# Edits to a minibinder against a PaaI family thioesterase

The binder covers a stretch of β-sheet and its adjoining loops on a PaaI family thioesterase from an unclassified Salinibacterium. This surface is largely nonpolar, with charged side chains around it. All structures and outcomes described here are computed predictions, and none has been checked by experiment.

Target sequence: MTPPPQPPTNRSRTIYYHRPEEDKTKLFERPGIEQLRAMVDGLMPPPPISSHIGLEIISVADGDVVMTAQPDESHYNPVGSVHGGFFATVLDSVCGCAVHSTLPSGVGYTSLEIKVSFLRPITAETGTVTAHGWVTRRGKSAAFADADIRDRAGQVLATASSTCLIIHPGPAR

Starting binder sequence: GPNNTPAARAARRAVADRLRQMIAETRAAGDGLDNRERAADLQALLRIVESGSLQLETYEMMLKVFNADTEEPRRQL

A model of the two together, with the target as the first chain:
Amino acid sequence: MTPPPQPPTNRSRTIYYHRPEEDKTKLFERPGIEQLRAMVDGLMPPPPISSHIGLEIISVADGDVVMTAQPDESHYNPVGSVHGGFFATVLDSVCGCAVHSTLPSGVGYTSLEIKVSFLRPITAETGTVTAHGWVTRRGKSAAFADADIRDRAGQVLATASSTCLIIHPGPAR
Amino acid sequence: GPNNTPAARAARRAVADRLRQMIAETRAAGDGLDNRERAADLQALLRIVESGSLQLETYEMMLKVFNADTEEPRRQL
Repeated sequence: MTPPPQPPTNRSRTIYYHRPEEDKTKLFERPGIEQLRAMVDGLMPPPPISSHIGLEIISVADGDVVMTAQPDESHYNPVGSVHGGFFATVLDSVCGCAVHSTLPSGVGYTSLEIKVSFLRPITAETGTVTAHGWVTRRGKSAAFADADIRDRAGQVLATASSTCLIIHPGPAR
Repeated sequence: GPNNTPAARAARRAVADRLRQMIAETRAAGDGLDNRERAADLQALLRIVESGSLQLETYEMMLKVFNADTEEPRRQL
């Protein structure tokens, strides 16, 4: 036993992101589907988390959202596959956006619970993954969405279900 | 943990009590499909609240949302 091995050559990456909107009511001023389409069309910046994981909205319909994400080595756990947090972040995003797409002007939401089942690993060799989120029920006070993440061959890598609180506006000001 | 401070426990109890009241009111209003679905949704929220998994700030936000619903006419934007 001798000196410890040198640390591996460090890698770095640079991300750029827009400062989040400080007034949270602006996120819900318009119908949710229009808000999400504005992000797709480049009329509003994506959330900062999108820069970390290469998250992009591909399609938005009422209660139905598709995204892609770009896993890479910087998302690895210590044993060389993509961390479960990557899956959870993508699945939470697509579930939340599916719920958001059903909401009229002035109505917001927040995630209360997400359950993720990890079915197959992701590595950098997997490449782009596709996430699909869809609303199973949207009530006055709660909404429920399911989602999956698939590889390029269409193989399911993980699934989720999410429960969101629906936040109706208070008295007008 | 931060989910189990005295303040968080008190807020959780307050939210749970409010949800139980809302469930009872929904059931008293009738047995139609809309009322059954709303009661089921409120029960799902109650299960999450009673699990103790949420943060104090979330309980406080839920109380604001639920108390505004009780004290106001039909909600409006």

In the 77-residue starting binder, helix 2 lies across the target's Leu112, Ala142, Phe144 and Thr163, forming salt bridges to Arg137 and Glu113. Helix 3 covers the target's Leu165 and Ile167. Each candidate is made from, and compared with, the best design so far, called the parent. All edits are in the binder.

## Asp41Gly and Leu77Phe

With Asp41Gly and Leu77Phe, the candidate ranks far worse. Asp41 in helix 2 rests on the target's Arg137 and Phe144 and forms a salt bridge with the arginine, whereas glycine only grazes them. Binder contacts with Lys140 and Pro171 also disappear. Neither terminal residue, Leu77 or Phe77, holds the target steadily, so the glycine is the likelier cause.

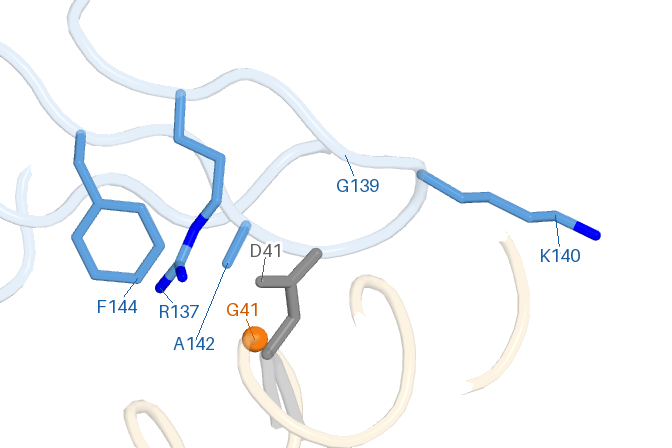
Asp41Gly beside the target's Arg137 and Phe144, with the old side chain in gray, the new in orange and target residues in blue. These views use one predicted model apiece and draw its polar contacts as dashes; the description keeps to bonds found in a majority of the models.

## Ile48Asp, Asp69Ser and Glu72Lys

Combining Ile48Asp, Asp69Ser and Glu72Lys makes the modelled interaction much weaker. No reliable placement of the binder emerges. In the parent, Ile48 in helix 2 sits against the target's Leu112, Glu113 and Thr163, loop residue Asp69 pairs with Lys140, and Glu72 in helix 4 touches Pro171. Aspartate at 48 would plausibly repel Glu113, although the three effects cannot be separated.

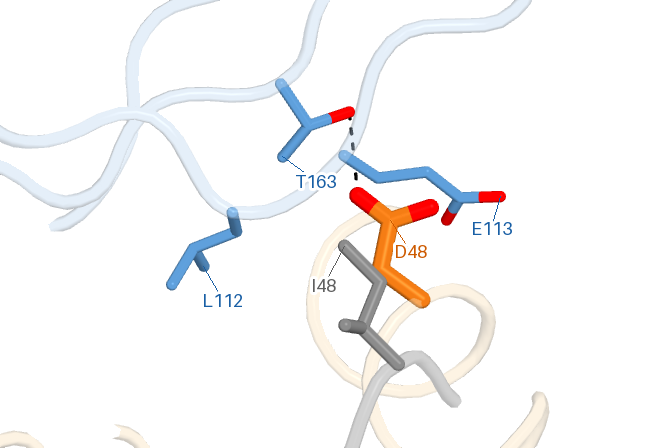
Ile48Asp with the target's Leu112, Glu113 and Thr163.

## Arg38Glu and Lys64Arg

The candidate carrying Arg38Glu and Lys64Arg outperforms the parent in silico. Arg38 in helix 2 places a positive charge near the target's Lys140. Glutamate keeps the packing on Lys140 and the hydrogen bond to Ser141, and probably helps by relieving repulsion. Position 64 in helix 3 makes no steady contact either way. The binder's Asp69 and Glu72 lose their hold on Lys140 and Pro171. Both edits pass into the new parent.

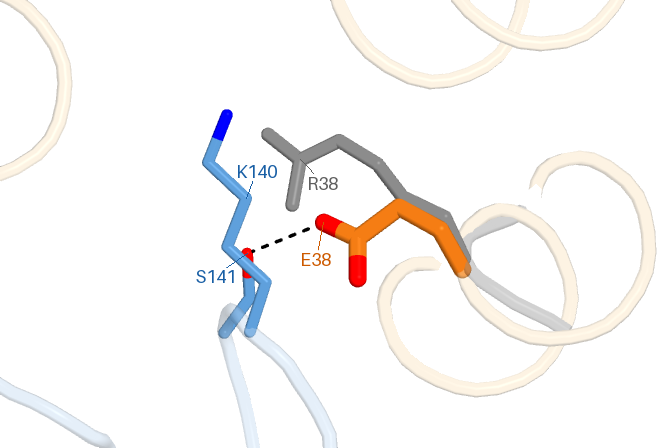
Arg38Glu next to the target's Lys140 and Ser141.

## Glu37Leu, Pro73Val and Arg74Leu

Together, Glu37Leu, Pro73Val and Arg74Leu strengthen the modelled interaction. Leu37 in helix 2 still leans on the target's Arg137 but gives up glutamate's salt bridge. In helix 4, Pro73 and Arg74 make no lasting contact, while their replacements both pack on the target's Ile167. The binder shifts, and its Thr70 also reaches Ile167 and hydrogen bonds to the backbone of His168 and Gly170. Fuller burial of Ile167 may outweigh the lost salt bridge. This candidate becomes the parent, with all three edits.

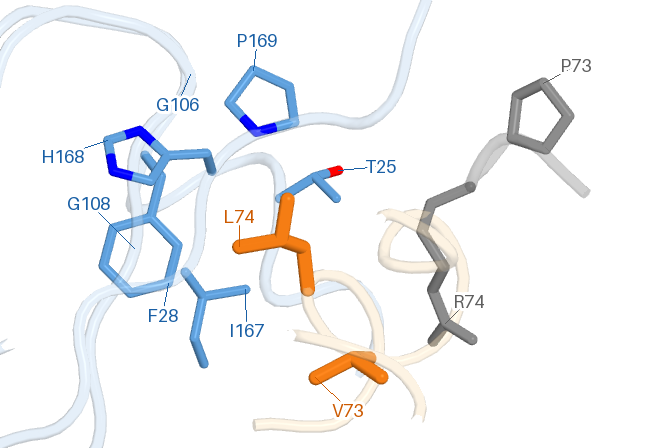
Arg74Leu and Pro73Val near the target's Ile167, Thr25 and Phe28, with the old binder laid onto the new pose.

## Leu74Ser and Leu77Thr

Leu74Ser with Leu77Thr ranks far worse. In the current parent, Leu74 packs on the target's Ile167, and Leu77 lies against Phe28 and Ile167 with a backbone hydrogen bond to Lys24. Neither small polar replacement stays in contact. The binder moves, rearranging the contacts of helix 2, which suggests that these leucines help anchor it.

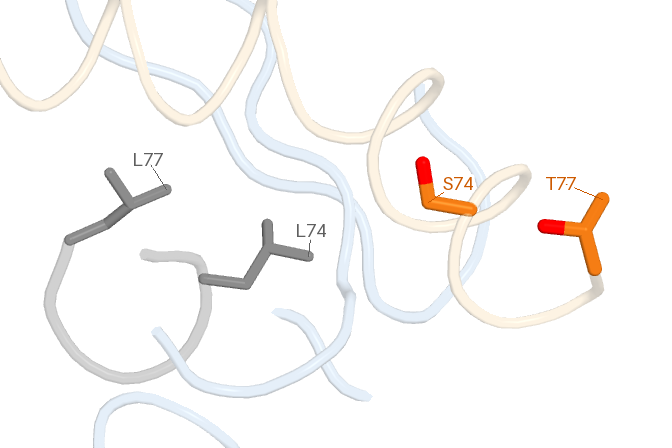
Leu74Ser and Leu77Thr, with the old binder laid onto the new pose and no target residue close enough to be drawn.

## Leu42Ile, Ile48Arg and Ala68Gly

The set Leu42Ile, Ile48Arg and Ala68Gly underperforms in silico. Where Ile48 packs on the target's Glu113 and Thr163, arginine forms a salt bridge to the first and a hydrogen bond to the second. Position 42 in helix 2 and loop position 68 only skim the target, before and after. The contacts do not explain the decline, though immobilizing and desolvating an arginine could offset its new bonds.

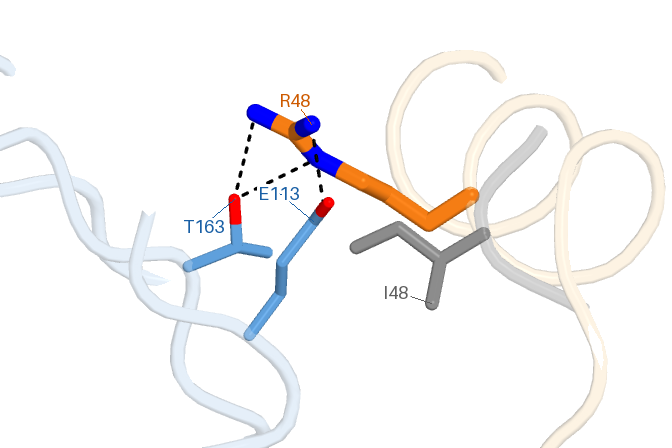
Ile48Arg with the target's Glu113 and Thr163.

## Glu38Gln, Arg47Val and Leu74Val

The modelled interaction gets weaker with Glu38Gln, Arg47Val and Leu74Val. Gln38 preserves the hydrogen bond to the target's Ser141, but Val47 in helix 2 cannot replace arginine's salt bridge to Glu113. Val74 leaves Ile167 for Thr25 and Phe28. The binder also loses Asp41's packing on Phe144 and Arg75's backbone hydrogen bond with Lys24. Any of these losses could contribute.

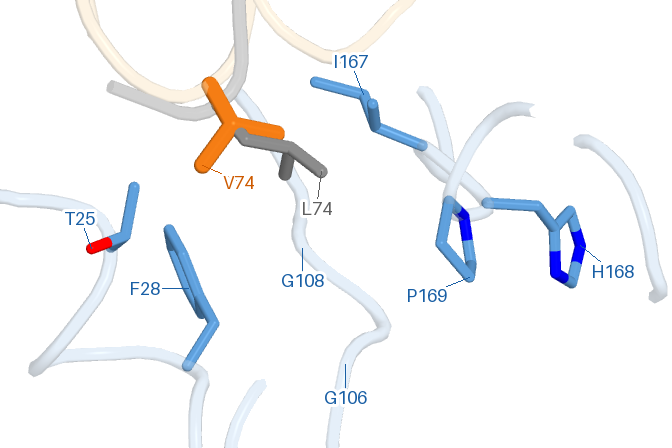
Leu74Val among the target's Thr25, Phe28 and Ile167.

## Met62Val and Glu71Gln

Introducing Met62Val and Glu71Gln gives a candidate that ranks worse. Met62 reaches from helix 3 to the target's Leu112, which the shorter valine only brushes. Position 71 in helix 4 has no steady partner in either form, and the binder's Arg75 loses its backbone bond with Lys24. Reduced reach at 62 is a plausible cause, and valine is also less suited to a helix.

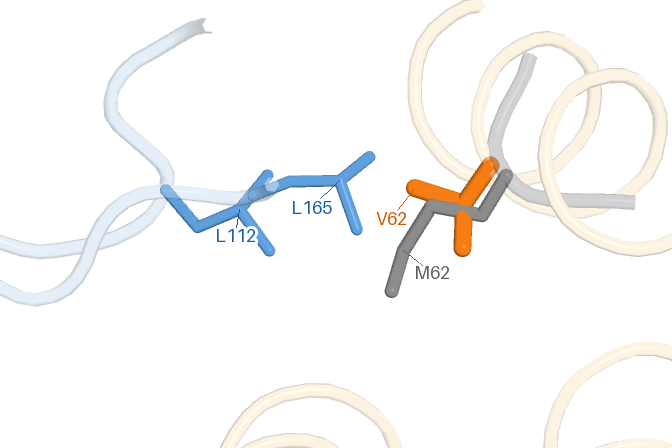
Met62Val facing the target's Leu112 and Leu165.

## Asp41Gly and Arg75Tyr

Asp41Gly paired with Arg75Tyr underperforms by a wide margin in silico. Glycine again removes the salt bridge to the target's Arg137 and most of the contact with Phe144. Arg75 in helix 4 packs on Thr25 and bonds backbone to backbone with Lys24, whereas tyrosine only grazes them. The binder's Leu77 also leaves Phe28. Glu38 gains backbone hydrogen bonds at the target's Lys140 and Ser141, apparently too little to compensate.

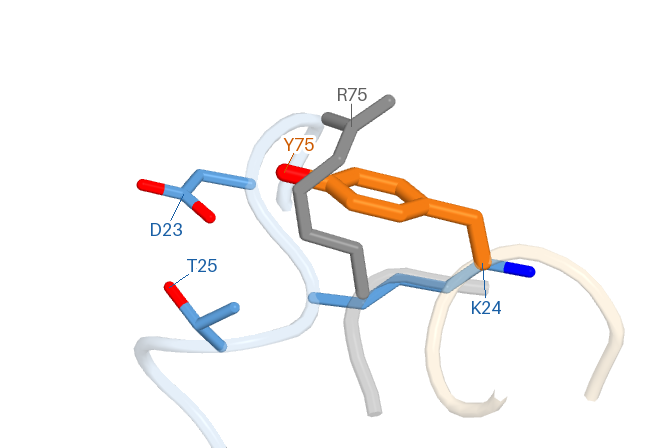
Arg75Tyr beside the target's Asp23, Lys24 and Thr25.

## Glu38Ile, Ile48Phe and Phe66Leu

With Glu38Ile, Ile48Phe and Phe66Leu, the modelled interaction is far weaker. The binder has no dependable position, so only the parent's contacts offer clues. Isoleucine's side chain cannot reproduce Glu38's hydrogen bond to the target's Ser141, a ring at 48 may crowd Glu113 and Thr163, and leucine in helix 3 may cover Leu165 less well than Phe66 does.

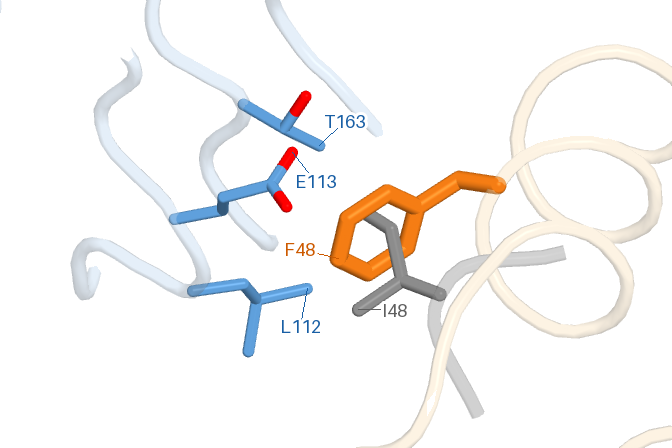
Ile48Phe with the target's Leu112, Glu113 and Thr163.

## Asp41Glu and Leu45Met

The candidate bearing Asp41Glu and Leu45Met ranks far worse. Glu41 keeps the salt bridge to the target's Arg137 and adds hydrogen bonds to the backbone of Lys140 and Ser141. Met45 in helix 2 retains leucine's packing on Ser141 and Ala142 and also reaches Leu112. Meanwhile, the binder's Glu38 and Arg75 lose their hydrogen bonds to Ser141 and Lys24. These exchanges do not readily account for so large a drop.

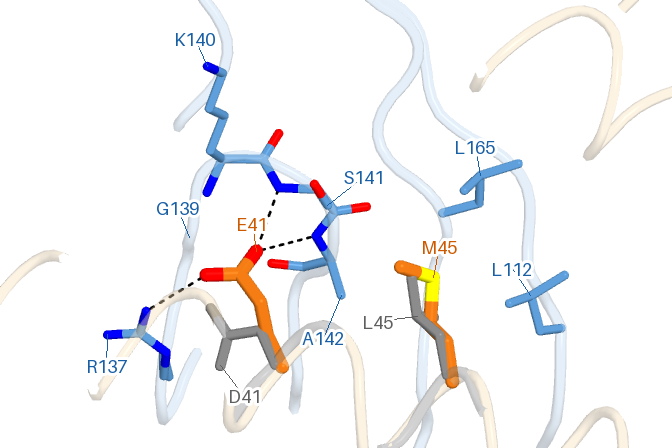
Asp41Glu and Leu45Met near the target's Arg137, Ser141, Ala142 and Leu112.

## Leu45Tyr, Met61Ala and Leu77Phe

Leu45Tyr, Met61Ala and Leu77Phe together greatly weaken the modelled interaction. No convincing binding arrangement is found. Tyrosine may be too bulky for Leu45's place against the target's Ser141 and Ala142, and alanine in helix 3 would probably uncover Leu165, where Met61 rests. Phe77 may also disturb the fit against Phe28 and Ile167.

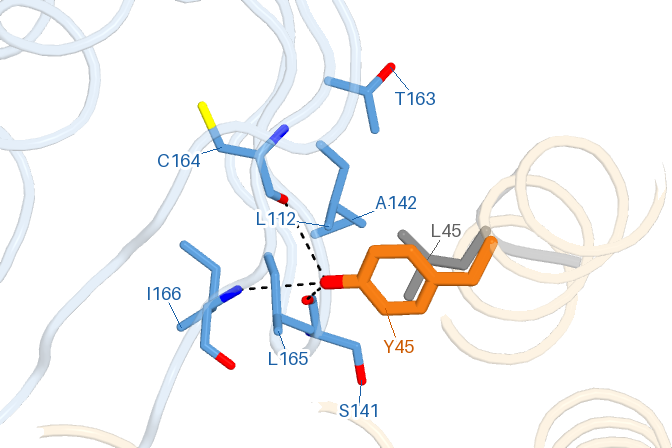
Leu45Tyr near the target's Leu112, Ser141, Ala142 and Leu165.

## Met61Ile and Val65Lys

In silico, Met61Ile with Val65Lys underperforms heavily. Isoleucine keeps only a glancing version of Met61's contact with the target's Leu165. Val65, also in helix 3, covers Leu165 and Ile167. Lysine stays on Leu165 but trades Ile167 for Ser141 and Ile166, hydrogen bonding to the latter's backbone. The binder's Thr70 loses its packing and backbone partners, suggesting that a long, charged residue here unsettles the neighboring helix.

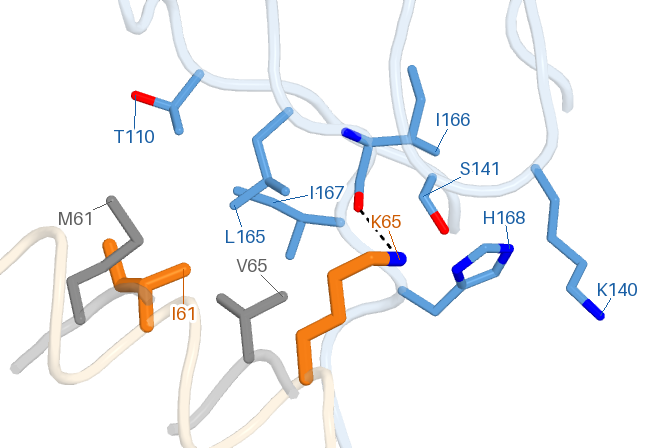
Val65Lys and Met61Ile over the target's Leu165, Ile166 and Ile167.

## Ala44Asp and Leu77Gln

A candidate with Ala44Asp and Leu77Gln ranks worse. Asp44 in helix 2 still touches the target's Phe144, but puts a charge against the ring in place of a methyl group. Gln77 makes only faint contact with Lys24, Phe28 and Ile167, all of which leucine engages. Both edits bring polar groups to nonpolar surfaces, a likely reason for the decline.

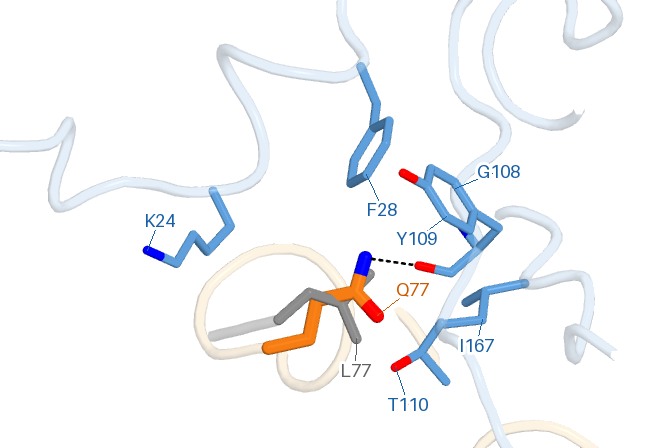
Leu77Gln near the target's Lys24, Phe28 and Ile167.

## Asp41Glu, Ile48Met and Leu77Phe

The modelled interaction becomes much weaker with Asp41Glu, Ile48Met and Leu77Phe. Glu41 maintains aspartate's contacts with the target's Arg137 and Phe144. Met48 exchanges Thr163 for Leu112, and Phe77 keeps Ile167 and gains Thr110 but loses Phe28 and the backbone bond to Lys24. The binder's Leu45 and Arg75 also release Ser141 and Lys24. Several small misfits may add up, and no single edit can be blamed.

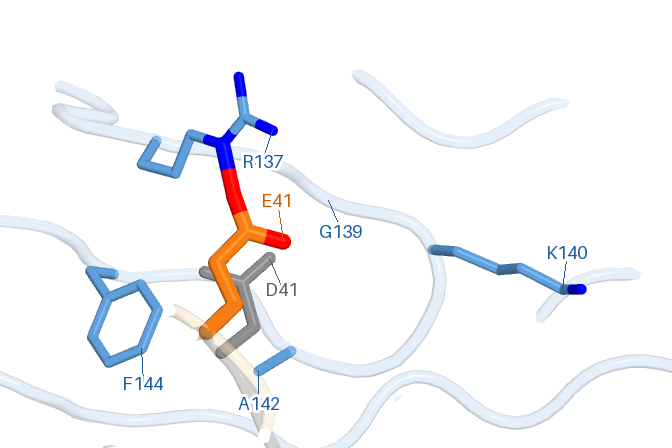
Asp41Glu beside the target's Arg137 and Phe144.

## The final design

The best design overall comes from the fourth candidate and carries Glu37Leu, Arg38Glu, Lys64Arg, Pro73Val and Arg74Leu. It ranks far better than the starting binder, and its interface is predicted with confidence.

Final binder sequence: GPNNTPAARAARRAVADRLRQMIAETRAAGDGLDNRLEAADLQALLRIVESGSLQLETYEMMLRVFNADTEEVLRQL

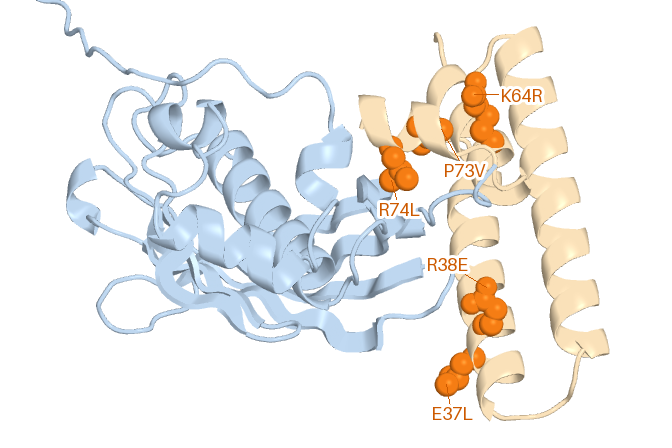
The final complex, with the target in pale blue, the binder in pale orange and side chains that differ from the start as orange spheres.

## What the predictions favor

Because every candidate combines edits, these preferences are inferences. Along helix 2, the predictions favor Asp41 against the target's Arg137 and Phe144, Arg47 opposite Glu113, and glutamate at 38, bonding to Ser141 near the positive Lys140. Nonpolar Ala44, Leu45 and Ile48 fit against Phe144, Ala142 and Thr163, respectively.

Elsewhere, the target is best served by hydrophobic cover. The binder's Met61, Val65 and Phe66 lie on Leu165, and Met62 reaches Leu112. Val73, Leu74 and Leu77 gather around Ile167, with Leu77 extending to Phe28. Hydrogen bonds to the target's backbone, from Thr70 to His168 and Gly170 and from Arg75 and Leu77 to Lys24, complete this end.

The predictions argue against glycine or glutamate at binder position 41, a positive charge facing the target's Lys140, aromatic rings at 45 or 48, shorter side chains at 61 or 62, and polar or charged replacements at 44, 48, 65, 74 or 77. A new hydrogen bond or salt bridge does not by itself ensure a stronger modelled interaction.